The starting design is an antibody Fv that sits against the strands, loops and a short helical stretch of a translation elongation factor-like protein from Anaerolineaceae.

Target: MEGKKVGEVVHYYDRISVAVIDVRGALKIGDTVHFLGHGSDFQQSISSMQIENEPILQANLGDMIALKTIKPVKRGTTLYVITD

Starting design: VH: EVQLQQSGAEVVRSGASVKLSCTASGFTITSYQMHWVKQRPEKGLEWIGWILAGRGAYYVPKFQGKATMTADTSSNTAYLQLSSLTSEDTAVYYCNAFKDNFDAIYDYWGQGTLVTVSA VL: DIVMTQSQKFMSTSVGDRVSITCKASQNVYNELAWYQQKPGQSPKLMIYSATNRYTGVPDRFTGSGSGTDFTLTISNMQSEDLADYFCQQRVIVNRTFGAGTKLELK

The two are predicted to dock like this:
């Protein structure tokens, strides 16, 4: 289940199920990510990502992105990309 | 007001390539994911992938190498090229503009383009 | 890949009936499920997204329900213009997949 750390949740909008992520490693459409910590322990596919309300295909160190989550997450939750 | 207009039906020889177009009016394609979907009566609907004009594309693995998506932002047109055509490529191909603004979903479809691959 | 199964290929119905179309996913898709309507010679038309939300302009006689692996599209008070093929689609993973469809026909 362990993967490479790629970011941290810095904000979560409950009404629309959107997490804002401070990206610290490469992330791309099609990746499987693991949300872990602060009560979260689940995986999801990345089917969409946005920077400033525009869709993107990949994110890198220093990007601040938004993505929709299948479950609520709290600030501080860590994201890992699951590698096979 | 909003429209996706696809290019006309194609009859092409096996082994050749074809390039289909999808022109948007009433909105700018750069703000949308431009999807392509294949439909055959016996196989149903199959998703090919999507392109973000000027940024890149995502392809479903089975269509990598078969399909090439491009876009021209100046003409507000998305393209699908199909290579090394076989009878399995005979289908109707739809373009679809998709946008999720988190509060609203935008889902627009072109009329479809029939591609017929002949021996 | 996530396989979407619509067990009934055809359903016979009458105007005014309540019709339920089912869709099963091969694995958990949460609420990331859409329903499309397609009439002969036309492109697909989004009816329901996120399992239960009606798309703009869709009549309230169309109701989506379910979560996880089992989903239902219900048409109350069926109208003649509702005769079409209906497809489910999962959107939980980037490779979106469709069910094979259920065609509504008049008795």
């Amino acid at each position: 289940m362990e993967g490479k750390k790629v970011g941290e949740v810095v904000h979560y909008y409950d009404r629309i199920s959107v997490a804002v992520i401070d990206v610290r490693g490469a992330l791309k459409i099609g990746d499987t990510v693991h949300f872990l910590g602060h009560g979260s322990d689940f995986q999801q596919s990345i089917s969409s990502m946005q920077i400033e309300n525009e869709p993107i295909l990949q994110a890198n160190l220093g990007d601040m992105i938004a993505l929709k989550t299948i479950k609520p997450v709290k600030r501080g939750t860590t994201l890992y990309v699951i590698t096979d | 007001e909003v429209q996706l207009q696809q290019s006309g039906a194609e009859v092409v020889r096996s082994g050749a390539s074809v390039k289909l177009s999808c022109t948007a009016s009433g909105f700018t394609i750069t703000s949308y994911q431009m999807h392509w979907v294949k439909q055959r009566p016996e196989k149903g609907l199959e998703w090919i992938g999507w392109i973000l004009a000027g940024r890149g594309a995502y392809y479903v693995p089975k269509f990598q190498g078969k399909a090439t998506m491009t876009a021209d932002t100046s003409s507000n047109t998305a393209y699908l090229q199909l290579s090394s055509l076989t009878s399995e490529d005979t289908a109707v191909y739809y373009c679809n503009a998709f946008k999720d603004n988190f509060d609203a979903i935008y889902d627009y479809w072109g009329q479809g383009t029939l591609v017929t691959v002949s021996a | 890949d996530i396989v979407m199964t619509q067990s009934q290929k055809f359903m016979s119905t009458s105007v005014g009936d309540r019709v339920s179309i089912t869709c099963k996913a091969s694995q958990n898709v949460y609420n990331e499920l859409a329903w499309y309507q397609q009439k002969p010679g036309q492109s697909p038309k989004l009816m329901i997204y996120s399992a239960t939300n009606r798309y703009t302009g869709v009549p309230d006689r169309f109701t989506g329900s379910g979560s996880g692996t089992d989903f239902t599209l219900t048409i109350s008070n069926m109208q003649s213009e509702d005769l079409a093929d209906y497809f489910c689609q999962q959107r939980v993973i980037v490779n979106r997949t469709f069910g094979a469809g259920t065609k509504l026909e008049l008795k």

Numbering is sequential along each chain. All structures and binding effects here are computed by a model, not measured.

Heavy-chain Trp50 and Leu52, in CDR-H2, together cover target Ile29 and Pro55 to Leu57, while heavy-chain Arg55 hydrogen-bonds to the backbone of target Pro55. In CDR-H3, the Asp100 backbone bonds to target Gln50, Phe102 rests on target Ile16, Val18 and Gln50, and Asp103 pairs with target Arg15. Light-chain Tyr30 meets target Ile70, and light-chain Ile93 and Val94 between them reach target Ile29, Gly30, Ser45 and Ser47. Each step is compared with the reference, the best design so far.

## Step 1: Light-chain 31 and 32

Light-chain p.Asn31Phe and p.Glu32Phe are predicted to be advantageous, and both enter the reference. Neither original residue has a steady partner. Now Phe31 lies against target Ser17 and Ile70, and Phe32 against target Lys68, Thr69 and Ile70. The rings probably help by burying nonpolar surface around that isoleucine.

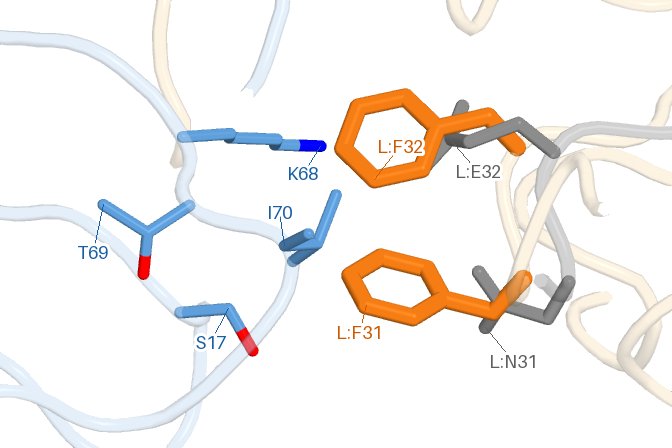
Light-chain p.Asn31Phe and p.Glu32Phe, old side chains gray and new ones orange, with target Ser17, Lys68, Thr69 and Ile70 in blue. In every panel, a dashed line is a polar contact in that particular model; the text counts only contacts that most of the models share.

## Step 2: Light-chain 30 and 91

With light-chain p.Tyr30Val and p.Arg91Pro, the modelled interaction gets weaker, so the reference stands. Valine still meets target Ile70, and the backbones of light-chain Pro91 and Val92 gain hydrogen bonds to target Ser47, but light-chain Ile93 leaves target Ser45. Losing that packing and the tyrosine ring may outweigh these and other new contacts.

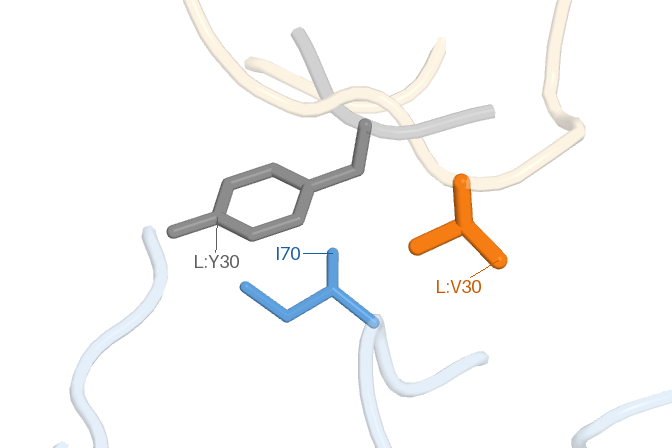
Light-chain p.Tyr30Val beside target Ile70.

## Step 3: Light-chain 30

Light-chain p.Tyr30Gln alone is predicted to be severely damaging and is dropped. Tyrosine lies against target Ile70, whereas the glutamine variant cannot be placed reliably. A flexible amide is presumably a poor replacement for a broad ring on this hydrophobic spot.

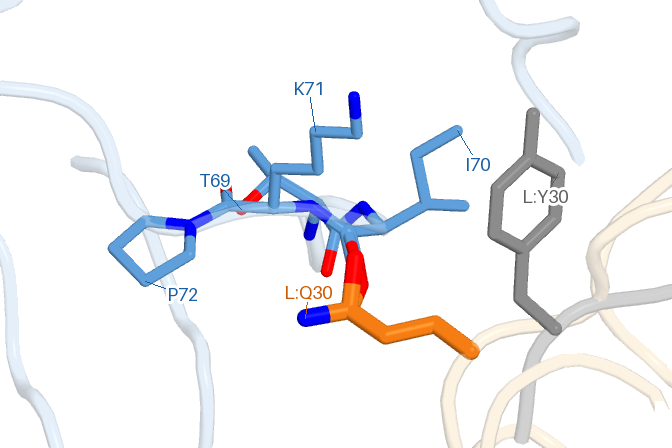
Light-chain p.Tyr30Gln near target Thr69, Ile70, Lys71 and Pro72.

## Step 4: Heavy-chain 52, 99 and 102

Heavy-chain p.Leu52Arg, p.Lys99Arg and p.Phe102Tyr have a strongly negative predicted effect, and none is kept. In the reference, Leu52 covers target Pro55 to Leu57, Lys99 grazes target Asn53, and Phe102 nestles among target Ile16, Val18, Gln50, Ala66 and Lys68. The variant's placement is uncertain, but adding a charge or hydroxyl to these packed sites may be costly.

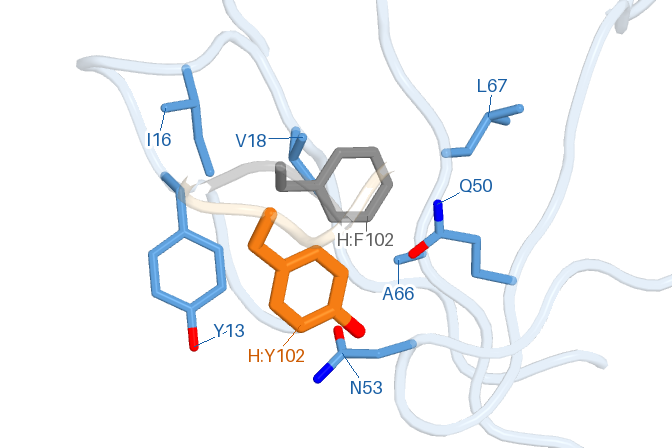
Heavy-chain p.Phe102Tyr among target residues including Ile16, Val18, Gln50 and Ala66.

## Step 5: Heavy-chain 52, light-chain 30 and 32

Heavy-chain p.Leu52Phe with light-chain p.Tyr30Arg and p.Phe32Pro is far less likely to bind, by the model, and is discarded. No dependable arrangement emerges. Two rings that cover target Ile70 are removed and the side chain facing target Pro55 grows bulkier, so several causes are plausible.

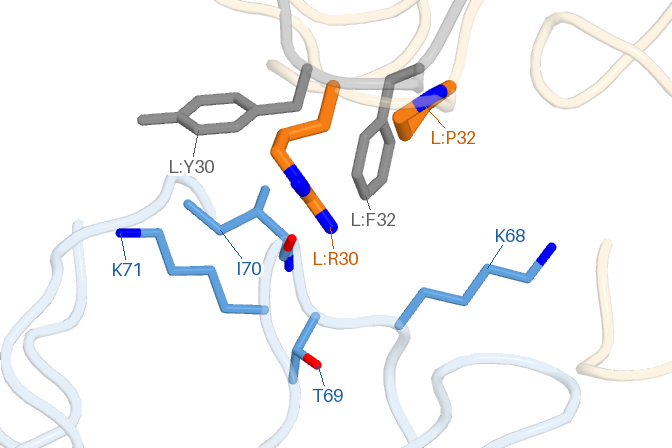
Light-chain p.Tyr30Arg and p.Phe32Pro, laid onto the earlier design's pose, with target Lys68 to Lys71.

## Step 6: Heavy-chain 55 and 57

Heavy-chain p.Arg55Tyr and p.Ala57Phe make the modelled interaction much weaker, leaving the reference unchanged. Arginine's hydrogen bond to the backbone of target Pro55 is given up, and a large ring replaces a methyl group at the edge of target Leu57. Crowding is possible, though the new contacts cannot be established.

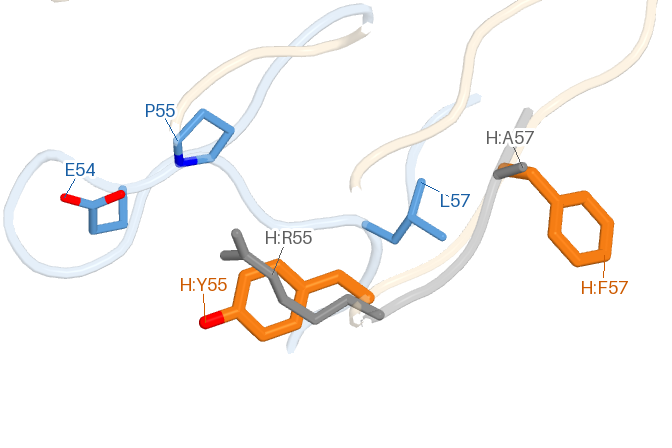
Heavy-chain p.Arg55Tyr and p.Ala57Phe with target Glu54, Pro55 and Leu57.

## Step 7: Heavy-chain 31 and 102

Heavy-chain p.Ser31Met and p.Phe102Gln are predicted to be highly damaging and are set aside. Ser31 only brushes target Glu54 and Pro55, while Phe102 fits against target Ile16 and its neighbours. Losing the ring seems the likelier cause, but there is no trustworthy complex to inspect.

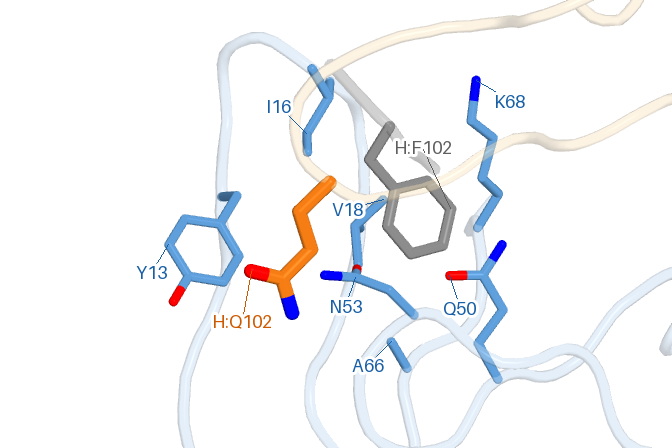
Heavy-chain p.Phe102Gln with target residues including Ile16, Val18, Gln50 and Lys68.

## Step 8: Heavy-chain 101, light-chain 50

For heavy-chain p.Asn101His with light-chain p.Ser50Ile, the predicted effect is sharply negative, and the reference holds. The asparagine skims target Gln50 and Asn53, and the serine target Lys68. Larger residues may not fit, but such faint contacts and an unresolved variant leave the loss unexplained.

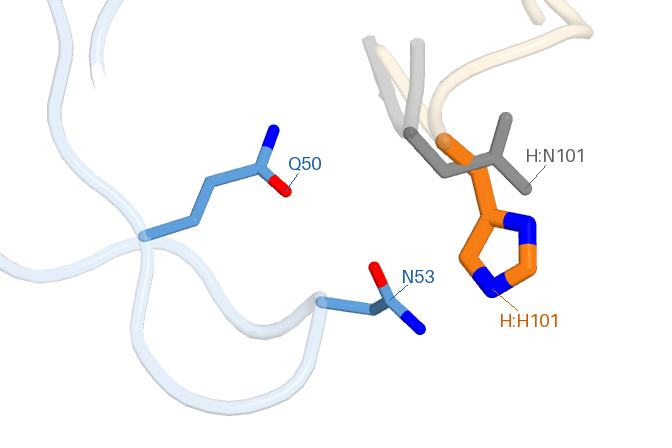
Heavy-chain p.Asn101His beside target Gln50 and Asn53.

## Step 9: Heavy-chain 56 and 101

Heavy-chain p.Gly56Ser and p.Asn101Arg make binding much less likely, by the model, and neither is retained. Gly56 lies at the fringe of target Leu57, and Asn101 near target Gln50 and Asn53. The variant finds no convincing position. Perhaps one loop needs glycine's flexibility, or the other lacks room for arginine.

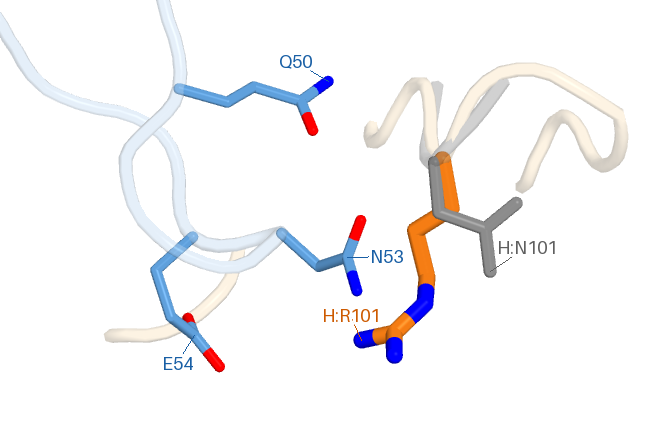
Heavy-chain p.Asn101Arg near target Gln50, Asn53 and Glu54.

## Step 10: Light-chain 30 and 92

With light-chain p.Tyr30Lys and p.Val92Asn, the modelled interaction gets far weaker, and both are dropped. Tyr30 leans on target Ile70, which Val92 also lightly touches. The new geometry is unclear, but the result fits step 3: flexible polar side chains seem ill suited to this patch.

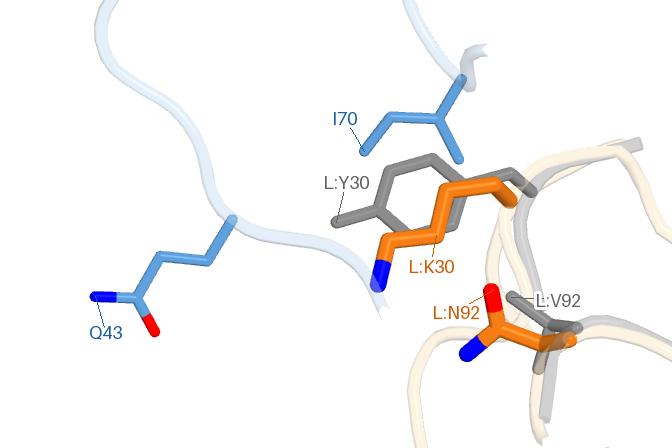
Light-chain p.Tyr30Lys and p.Val92Asn with target Gln43 and Ile70.

## Step 11: Heavy-chain 99, light-chain 91 and 92

Heavy-chain p.Lys99Arg with light-chain p.Arg91His and p.Val92Ile has a positive predicted effect, and all three join the reference. Where lysine grazes target Asn53, Arg99 bonds to that residue's backbone and forms a salt bridge with target Glu54, a double role suited to arginine's branched tip. Light-chain His91 turns a faint contact with target Ser47 into a hydrogen bond through its own backbone, while light-chain Ile92 stays peripheral.

The polar contacts plausibly explain the gain, though no substitution is isolated. The same arginine appears in step 4, so a losing combination need not rule out each member.

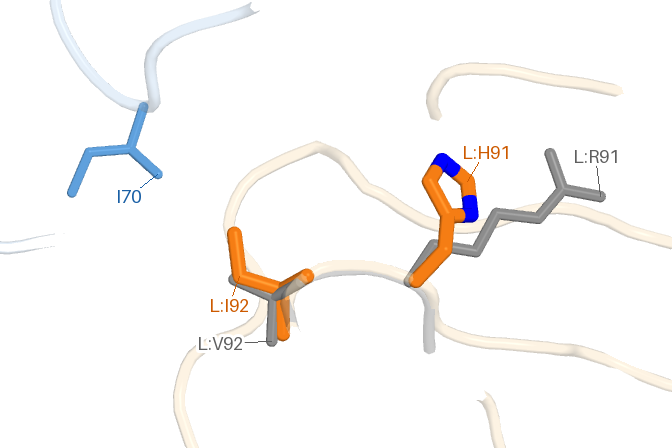
Light-chain p.Arg91His and p.Val92Ile with target Ile70.

## Step 12: Heavy-chain 55, light-chain 96

Heavy-chain p.Arg55Tyr and light-chain p.Arg96Thr are predicted to be damaging and are not kept. Tyrosine exchanges the hydrogen bond to target Pro55 for packing against target Ile56, and threonine loses a slight contact with target Ser47. The new packing apparently fails to compensate for the two arginines.

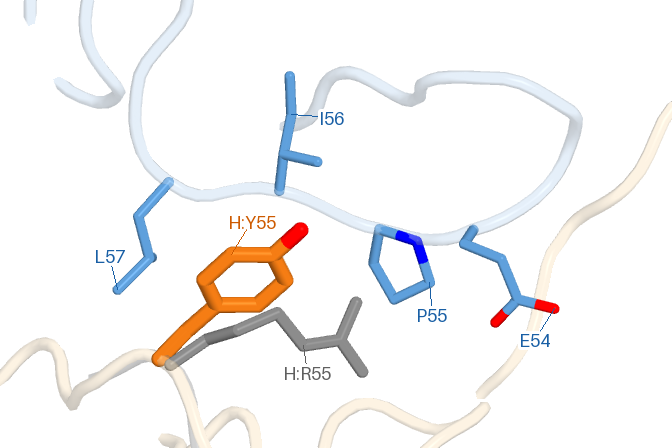
Heavy-chain p.Arg55Tyr along target Glu54 to Leu57.

## Step 13: Heavy-chain 103

Heavy-chain p.Asp103Gly makes the modelled interaction stronger and becomes part of the reference. The aspartate, initially paired with target Arg15, has no steady partner by this stage, and glycine just reaches target Ile16.

Contacts also shift elsewhere. Heavy-chain Phe102 leaves target Val18 and Ala66 for Tyr13, light-chain Phe31 gains target Lys68, and light-chain Arg96 bonds to the backbone of target Ser47, although heavy-chain Arg99 loses its bond to target Asn53. Removing an unpaired charge and loosening the loop may let the interface settle better.

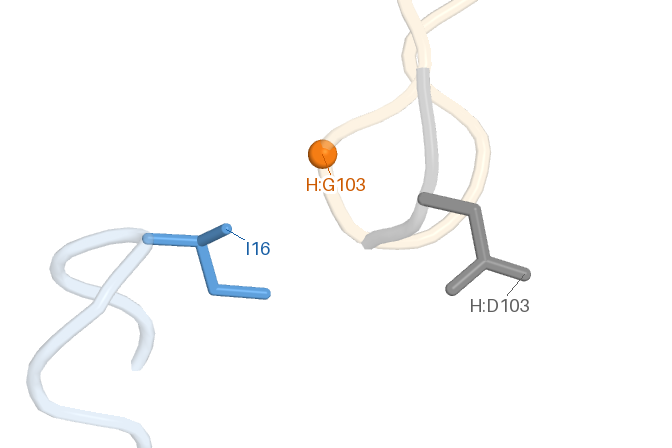
Heavy-chain p.Asp103Gly near target Ile16, with the old binder laid onto the new pose.

## Step 14: Heavy-chain 102, light-chain 30 and 96

Heavy-chain p.Phe102Gly with light-chain p.Tyr30Asp and p.Arg96Leu is predicted to be very damaging, so the reference stays. Glycine cannot replace the ring's packing against target Tyr13 and Ile16, leucine loses the bond to target Ser47, and aspartate sets a charge against target Ile70. Heavy-chain Gln33 and light-chain Phe31 also lose contacts, suggesting widespread loosening.

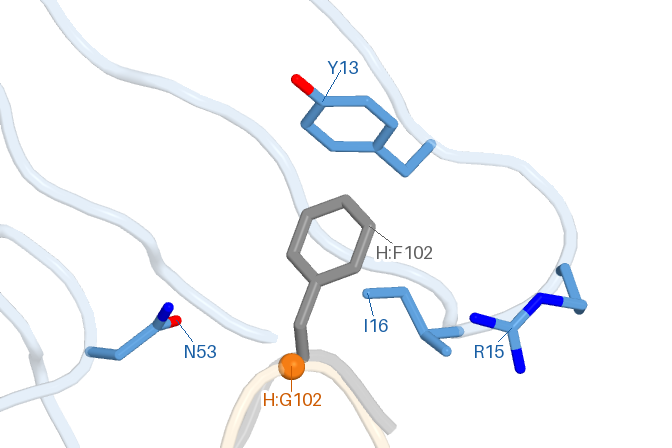
Heavy-chain p.Phe102Gly with target Tyr13, Arg15, Ile16 and Asn53.

## Step 15: Heavy-chain 53

Heavy-chain p.Ala53Pro is predicted to be tolerated, with essentially no change, and the reference keeps alanine. Neither residue steadily touches the target, and the loop appears to accept proline's restricted backbone.

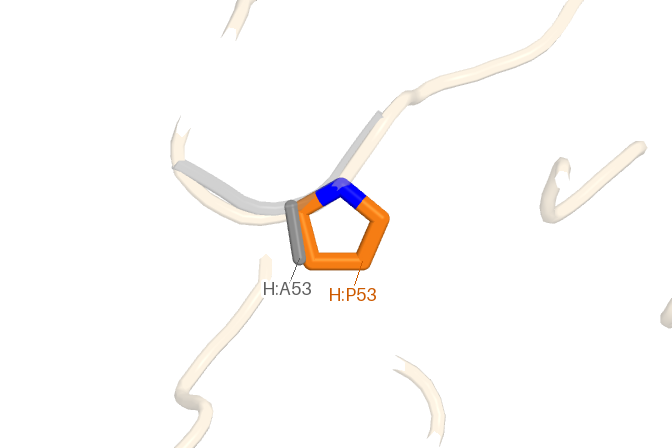
Heavy-chain p.Ala53Pro, with no target residue close enough to draw.

## Step 16: Heavy-chain 57 and 102

With heavy-chain p.Ala57Val and p.Phe102Leu, the design is less likely to bind, by the model, and is set aside. Valine, like alanine, only skirts target Leu57. Leucine settles against target Asn53 instead of Tyr13 and Ile16, suggesting that this site wants a ring's shape as well as hydrophobicity.

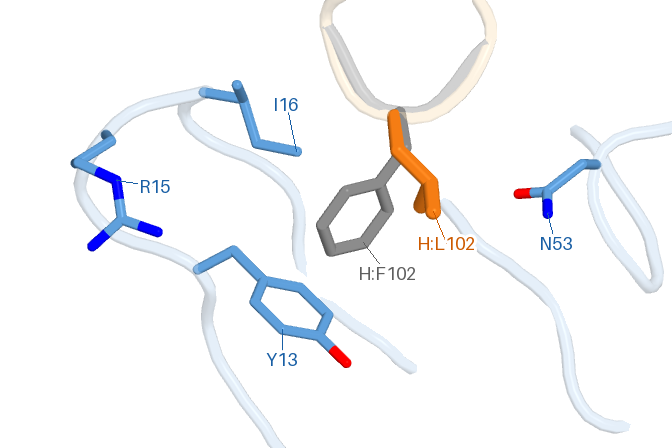
Heavy-chain p.Phe102Leu with target Tyr13, Arg15, Ile16 and Asn53.

## Step 17: Heavy-chain 30 and 33

Heavy-chain p.Thr30Tyr and p.Gln33Glu are predicted to be advantageous and are carried forward. Position 30 remains marginal at target Glu54, while position 33 goes from packing against target Pro55 to brushing it and target Ser48. Heavy-chain Arg99 regains its bond to the backbone of target Asn53. The benefit may be indirect, since the substituted residues' own contacts do not explain it.

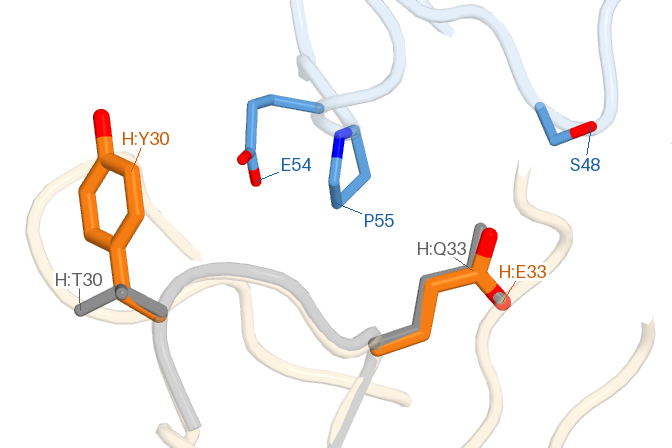
Heavy-chain p.Thr30Tyr and p.Gln33Glu with target Ser48, Glu54 and Pro55.

## What this target wants

The best design combines steps 1, 11, 13 and 17, and its modelled interaction is confidently placed and far stronger than at the start.

Final design: VH: EVQLQQSGAEVVRSGASVKLSCTASGFTIYSYEMHWVKQRPEKGLEWIGWILAGRGAYYVPKFQGKATMTADTSSNTAYLQLSSLTSEDTAVYYCNAFRDNFGAIYDYWGQGTLVTVSA VL: DIVMTQSQKFMSTSVGDRVSITCKASQNVYFFLAWYQQKPGQSPKLMIYSATNRYTGVPDRFTGSGSGTDFTLTISNMQSEDLADYFCQQHIIVNRTFGAGTKLELK

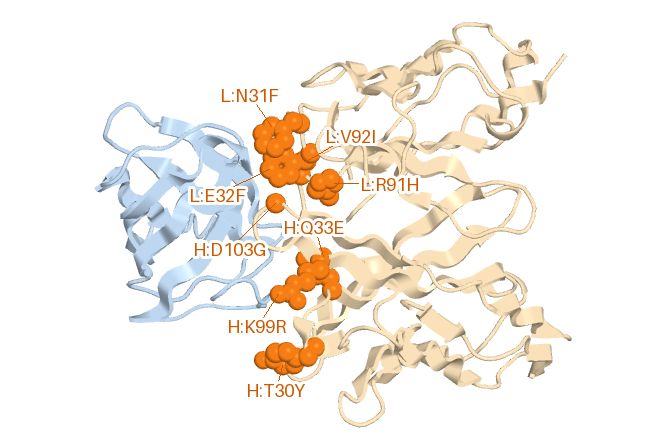
The whole final complex, target pale blue and binder pale orange, with side chains that differ from the start as orange spheres.

The predictions favor aromatic rings at light-chain 30, 31 and 32 around target Ile70, and phenylalanine at heavy-chain 102 against target Tyr13 and Ile16, with glycine following it. Heavy-chain Trp50 and Leu52 and light-chain Val94 supply hydrophobic cover across target Ile29 and Pro55 to Leu57.

Polar contacts complete the favored interface. Heavy-chain Arg55 and Arg99 reach the target backbone at Pro55 and Asn53, heavy-chain Arg99 and Ser31 engage target Glu54, and heavy-chain Asp100 bonds to target Gln50 and pairs with target Lys68. The backbone of light-chain His91 bonds to target Ser47.

The predictions argue against small or flexible polar residues at light-chain 30, replacing heavy-chain Leu52, Arg55 or Phe102, and enlarging heavy-chain Asn101. Among these, only light-chain p.Tyr30Gln is tested alone, so the other cautions are inferences from combined substitutions.